# Mutating a nanobody against a putative cupin domain protein

The target is a putative cupin domain-containing protein from a viral metagenome, possibly one domain of a longer chain. The binder, a nanobody, starts out on a helical stretch near its C-terminus.

Target sequence: MKFEKIHEDNRGEIYLVLDALREGRELTLFTTRNGYARGGCIHRKSGESCVVIKGEIKYWIGDNTPIIMSRGDTCYIEAGVPHYFVALTDETVVMEWGALPEEKKEKYPPSRFIVDIINKRRSGIR

Starting nanobody: QVQLVESGGGVVQTGDSLMLSCTVSGHISLDNVMGWFRQTPRKQREFVAAIDLQYGITIYGNSVKGRFTVSRDNAKNMVYLRMNSLKPEDTAVYFCAVNNPEDLGFYLVKSYAYWGQGTQVTVSS

Backbone model:
């Protein structure tokens, strides 16, 4: 049995590892190529845990100084805190979990502006 | 060095439209972000809008969203701020600025390396 691929683009893939409707909490896995960003969202009601499975990322969480995370590093993102990361290596693998099944991620325009610029610059040829 | 000159300010009535221009001289990269800020006496500069020069991606401060539009003309080295449905609260000195390279903190004054002299916009009731 393979994880369900729920998204794919020039950055990599997103897999649903655990369905929130079956398990009560969502668990997703992201693959991200070097230099691409993911995120730019908030969860207003629930926090979210993150672990780096492979590679390194730079993670902007709220107004804090960004952190470098490598294999085995974890963080917790409190509800209402905007966040995005950039992959520093090829091919990063990150897992995130803890989102409530009824809560949709809300786009956070300030972070989305940054993420969109980073991703467009990285893809350049397009 | 980079120099920025704002123009198009003036005195207008509530509900009017006005377009500000920012002329950029010197060398800037398409990797730069240009921002518009405004300041009233005795207050901090407030973020108004920003635009990415290469792709034209825009972002707006909450107080102006839906009323103001930022745009650029890279061939002319110009950035514009079109201000519609002006209110007395929009009265301020408006500044354009270009960011420090690699700094995408577009809403923060400290993220901008070069600033224009400002242009006054006054909105009468």
């Amino acid at each position: 049995m393979k994880f369900e691929k729920i998204h794919e683009d020039n950055r990599g893939e997103i897999y649903l590892v655990l369905d929130a409707l079956r398990e009560g909490r969502e668990l997703t896995l992201f693959t991200t190529r070097n230099g691409y960003a993911r995120g730019g969202c908030i969860h207003r009601k629930s926090g979210e845990s993150c672990v780096v499975i492979k590679g390194e990322i730079k993670y902007w969480i709220g107004d804090n100084t960004p952190i470098i995370m490598s294999r085995g590093d974890t963080c917790y993102i409190e509800a209402g805190v905007p966040h995005y990361f950039v992959a520093l290596t090829d091919e990063t693998v990150v897992m995130e979990w803890g989102a409530l099944p009824e809560e949709k991620k809300e786009k956070y325009p300030p972070s989305r502006f940054i993420v969109d610029i980073i991703n467009k610059r990285r893809s350049g040829i397009r | 060095q980079v120099q920025l000159v704002e123009s198009g300010g003036g005195v207008v009535q509530t509900g009017d439209s006005l377009m500000l221009s920012c002329t950029v001289s010197g060398h800037i990269s398409l990797d730069n972000v240009m921002g518009w800020f405004r300041q009233t006496p005795r207050k901090q500069r407030e973020f108004v809008a920003a635009i990415d020069l290469q792709y034209g991606i825009t972002i707006y401060g909450n107080s102006v969203k839906g009323r103001f539009t930022v745009s650029r003309d890279n061939a002319k080295n110009m950035v514009y701020l079109r201000m519609n449905s002006l209110k007395p609260e929009d009265t301020a000195v408006y500044f354009c600025a270009v960011n420090n390279p690699e700094d995408l903190g577009f809403y923060l004054v400290k993220s901008y390396a070069y600033w224009g002299q400002g242009t006054q916009v006054t909105v009468s009731s």

Both chains are numbered sequentially, with no antibody numbering scheme. The site offers a hydrophobic patch (target P109, P110, F113, I114 and I117) beside the basic K120 and R121.

All structures and binding effects here are computed estimates that experiments would have to confirm. Each design mutates the best nanobody so far, called the incumbent.

## 1. D52E, F106T

In CDR2, D52 packs against target I117 and forms a salt bridge with R121. In CDR3, F106 rests on target P110, F113 and I114.

This design outperforms the starting nanobody in silico and becomes the incumbent. E52 keeps the same partners, T106 only grazes F113, and binder Y107 now meets P110. Glutamate's extra reach may suit the salt bridge, or the smaller threonine may let CDR3 settle.

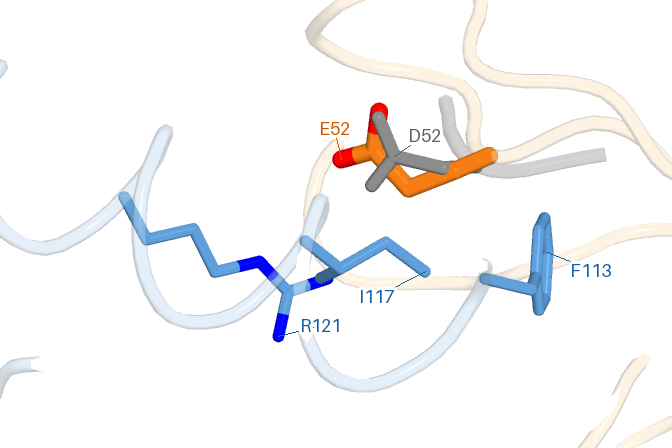
D52E beside target F113, I117 and R121, with the old side chain gray, the new one orange and target residues blue. In every panel, a dashed line is a polar contact in that particular model; the discussion ignores those that don't recur across predictions.

## 2. E52D, Y55F, G105K, T106Y

E52 holds the salt bridge, and its CDR2 neighbor Y55 lies against target K120 and R121. In CDR3, G105 skims target I114 and T106 skims F113.

The result underperforms in silico, so design 1 stays. D52 and F55 retain their predecessors' partners, K105 brushes target W60 and I114, and Y106 packs against P110 and F113. Restoring aspartate and an aromatic ring may undo the earlier gain, though either other mutation could contribute.

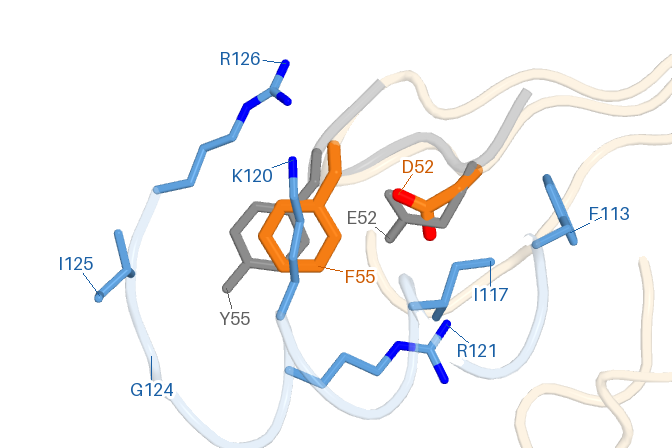
Y55F and E52D near target I117, K120 and R121.

## 3. L30E, D31N, T58V, L108F

In CDR1, D31 makes a backbone hydrogen bond to target R121, while T58 in CDR2 grazes F113. Neither L30 (CDR1) nor L108 (CDR3) has a steady target contact.

Together these outperform the incumbent in silico, and all four carry forward. N31 keeps the hydrogen bond and also packs against R121, E30 just reaches that arginine, and binder Y55 picks up target R126. V58 and F108 add no contacts, so a closer fit around R121 is a plausible explanation.

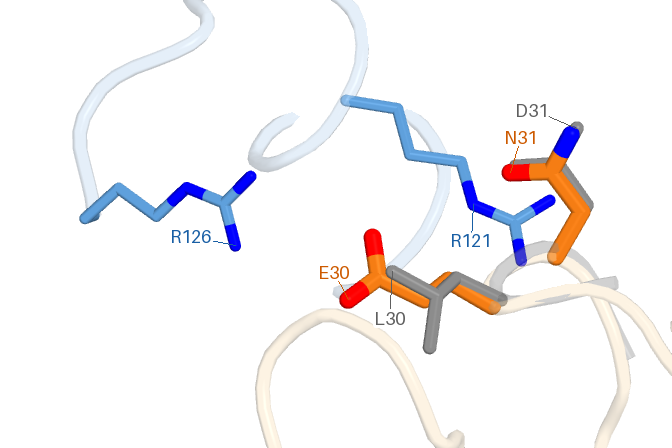
D31N and L30E with target R121 and R126.

## 4. I57V, L104F, Y107F

I57 in CDR2 touches target F113, D116, I117 and K120. In CDR3, L104 covers target I114 and I117, and Y107 sits on P110.

In silico, the trio underperforms design 3. Each replacement keeps its partners, while binder E52 and T106 gain packing on F113 and Y55 on G124. The contacts don't explain the loss.

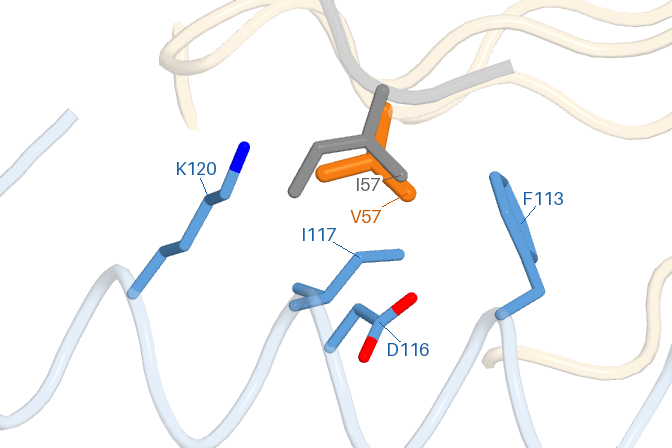
I57V against target F113, D116, I117 and K120.

## 5. N32A, A50P

N32 in CDR1 lightly touches target R121, as A50 in CDR2 does F113.

The pair underperforms by a wide margin in silico. A32 loses its contact, P50 packs against F113, and the nanobody shifts. Binder E52 and F108 gain packing, but I59 and Y107 leave target P110 and L104 leaves I117. Proline lacks a backbone NH and may distort the strand leading into CDR2.

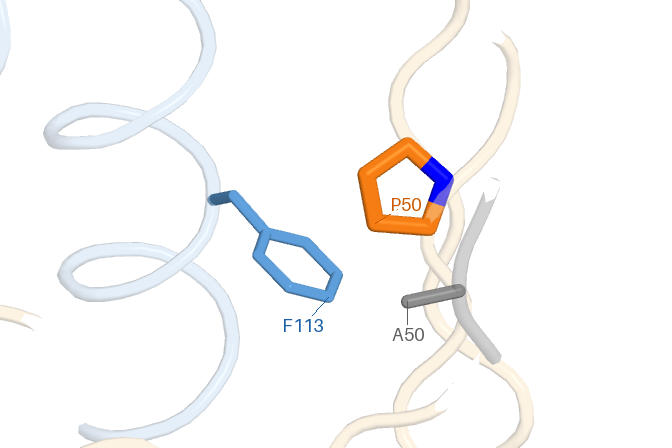
A50P next to target F113.

## 6. A50L, V58F, G105Y

Binder A50 and V58 are at the fringe of target F113, and G105 is at the fringe of I114.

This combination heavily underperforms design 3 in silico. No reliable pose emerges, so there are no new contacts to read. Every mutation adds bulk, which makes crowding a reasonable guess.

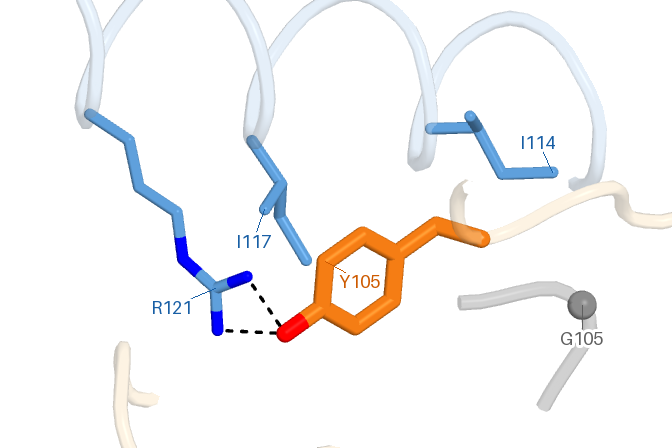
G105Y with target I114, I117 and R121.

## 7. Y55R, L104F, G105S

Binder Y55 lies along target K120, R121 and R126, L104 covers I114 and I117, and G105 brushes I114.

The design falls far behind, underperforming in silico without a dependable pose. Arginine at 55 would face positively charged target residues, so repulsion is a candidate, as is lost glycine flexibility. L104F still allowed a pose in design 4.

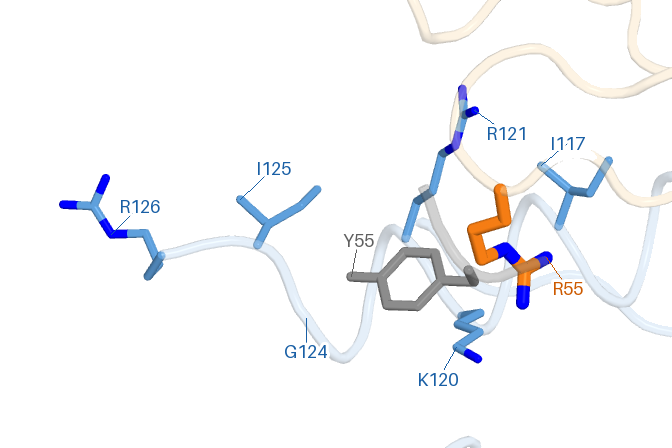
Y55R near target K120, R121 and R126.

## 8. V58T, Y107D, Y112F

V58, here reverting to the starting threonine, grazes target F113. Y107 packs against target P110, and Y112 in CDR3 has no steady contact.

The variant outperforms design 3 in silico and takes over as incumbent. T58 and D107 keep the same partners and F112 stays off the target, but the pose shifts. Target R121 gains hydrogen bonds from the E30 backbone and Q54, plus packing from E52. Some packing by binder N31, I57 and I59 is lost.

In this pose, binder T106 nestles against target W60, I61, G62, P82 and Y84, hydrogen bonding to G62 and S111. Binder F108 covers P110, F113 and I114, and K110 pairs with target D63. The rearrangement probably explains the gain, though no single mutation can be credited.

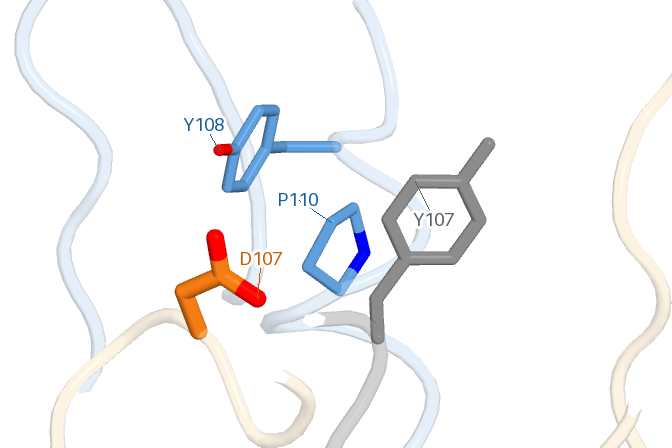
Y107D near target Y108 and P110, with the old binder laid onto the new pose.

## 9. N31D, G105K, D107Y, F108L

Binder N31 and G105 make backbone hydrogen bonds to target R121 and Y84, respectively. D107 touches P110, and F108 covers P110, F113 and I114.

Against design 8, this set underperforms badly in silico. D31 adds a salt bridge to R121, but K105 loses the Y84 bond, Y107 moves to target D63, and L108 lets go of I114. Binder T106 also loses W60, Y84 and its backbone pairing with S111. Disrupting CDR3 seems to cost more than the salt bridge returns.

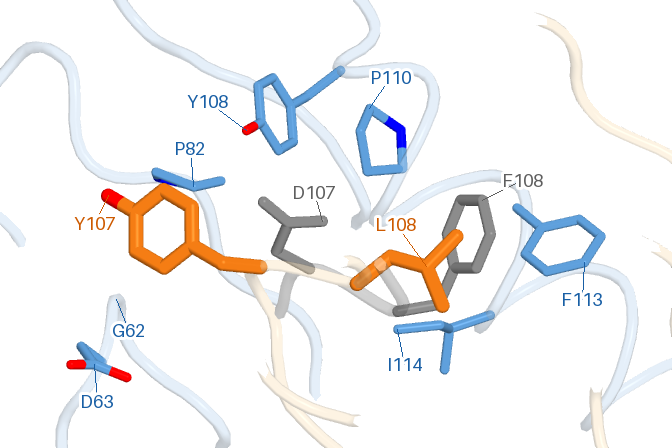
D107Y and F108L around target D63, P110, F113 and I114.

## 10. Q54F, I57T, L104V

Q54 in CDR2 hydrogen bonds to and packs against target R121. Binder I57 touches F113, I117 and K120, and L104 touches I114.

These mutations underperform the incumbent in silico. F54 cannot make the side-chain hydrogen bond and only skims R121, and binder E52 loses its packing there. T57 gives up I117, while V104 keeps I114. New hydrogen bonds from T57 and Y55 to target K120 apparently fail to compensate.

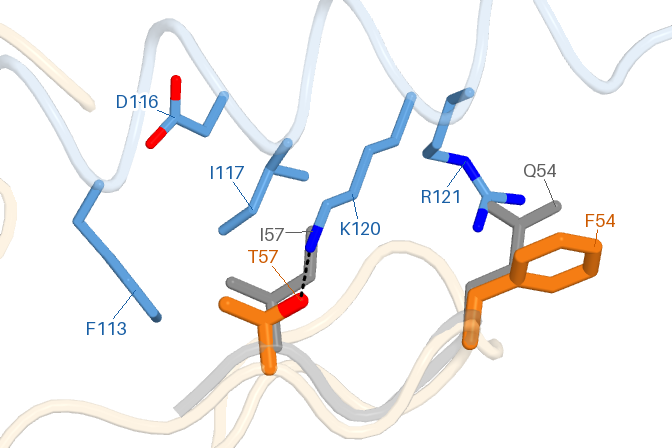
I57T and Q54F beside target F113, I117, K120 and R121.

## 11. E52K, G105L, D107E

Binder E52 packs against target I117 and R121 and supplies the salt bridge. G105 bonds to target Y84, and D107 touches P110.

The design underperforms severely in silico, with no trustworthy pose. Lysine would turn attraction to R121 into repulsion, and leucine may not fit where glycine sat.

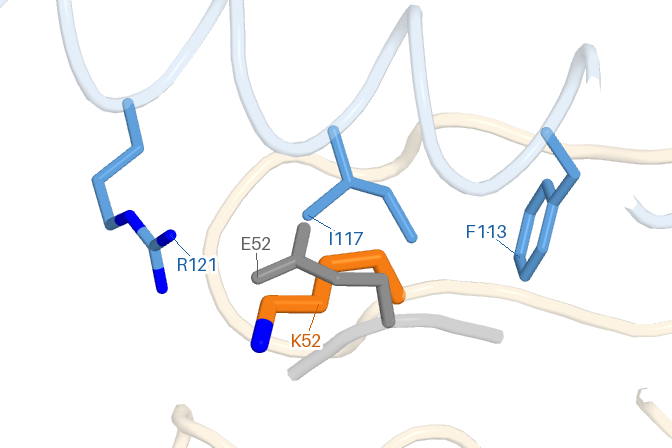
E52K with target F113, I117 and R121.

## 12. E52M, G105N, F108Y

Here the mutations replace E52, which pairs with target R121, G105, which bonds to Y84, and F108, which covers the hydrophobic patch.

In silico this greatly underperforms design 8, and its placement is uncertain. Methionine is similar in length to glutamate but cannot form a salt bridge. That may matter, though both CDR3 mutations also remain suspects.

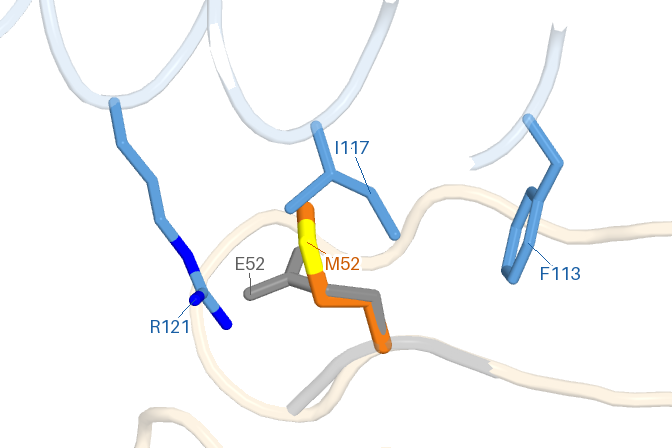
E52M near target F113, I117 and R121, with the variant laid onto the incumbent's pose.

## 13. I57V, I59F, D107S

In CDR2, I57 touches target F113, I117 and K120, and I59 touches P109 and F113. Binder D107 rests on P110.

The variant underperforms in silico, and by a lot. V57 loses I117, F59 extends onto P110, and S107 only brushes target Y108, P110 and I114. The larger ring may intrude where CDR3 sits, while valine leaves the helix less covered.

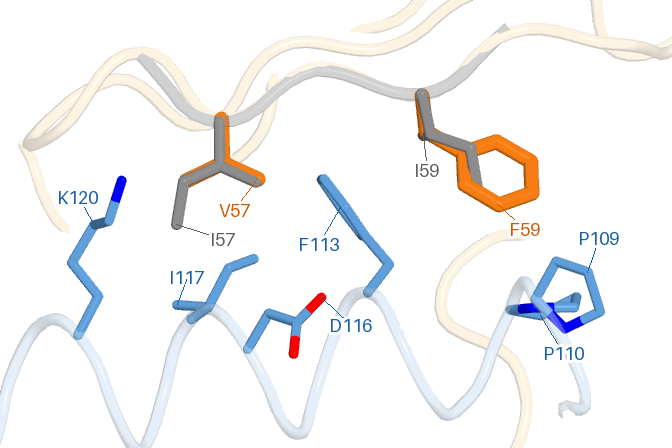
I57V and I59F along target P109, P110, F113, I117 and K120.

## 14. I59F, L104M, T106H, F108D

Binder I59, L104 and F108 all lie on the hydrophobic patch. T106 fits against target W60, P82 and Y84, with hydrogen bonds to G62 and S111.

A large drop follows, as the design underperforms in silico and yields no credible pose. Histidine may be too big for threonine's niche, and aspartate would put a charge against nonpolar surface.

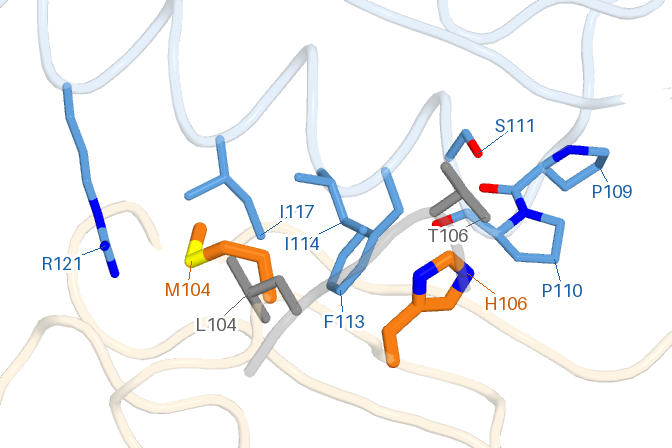
T106H and L104M near target S111, F113 and I114, with the variant laid onto the incumbent's pose.

## 15. I57Y, L104K, F108L, K110L

Binder I57, L104 and F108 pack along the target helix, and K110 in CDR3 forms a salt bridge with target D63.

This set markedly underperforms the incumbent in silico, and no convincing pose is found. Possible causes include crowding by Y57, a charge beside target I114, reduced packing at binder 108 and the lost salt bridge.

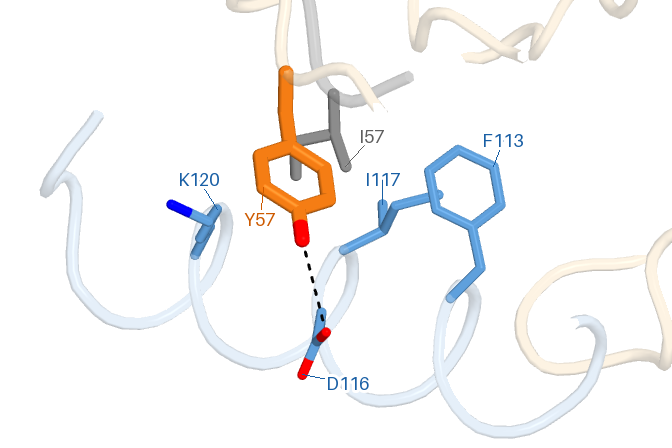
I57Y with target F113, D116, I117 and K120.

## What this target wants

Design 8 is the overall best, carrying L30E, D31N, D52E, F106T, Y107D, L108F and Y112F. It far outperforms the starting nanobody in silico, with a moderately confident predicted interface.

Final nanobody: QVQLVESGGGVVQTGDSLMLSCTVSGHISENNVMGWFRQTPRKQREFVAAIELQYGITIYGNSVKGRFTVSRDNAKNMVYLRMNSLKPEDTAVYFCAVNNPEDLGTDFVKSFAYWGQGTQVTVSS

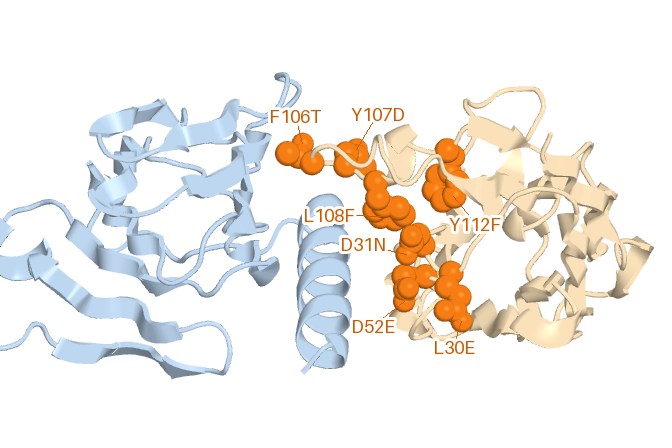
The final complex, with the target pale blue, the binder pale orange and side chains that differ from the start as orange spheres.

Mutations always came in groups, so preferences at single positions are inferences. Around target R121, the predictions favor an acidic E52, a hydrogen-bonding Q54, aromatic packing from Y55, and backbone bonds from binder positions 30 and 31. On the hydrophobic patch centered on target F113, they favor aliphatic V33, I57, I59 and L104 alongside aromatic F108.

Toward the target's neighboring strands and loops, they favor glycine at binder 105, a small polar threonine at 106, aspartate at 107, and K110 facing target D63. Every design that replaces G105 underperforms in silico.

The predictions argue against positive charge facing target R121, new charges on the hydrophobic patch, and extra bulk at binder 50, 105 or 106.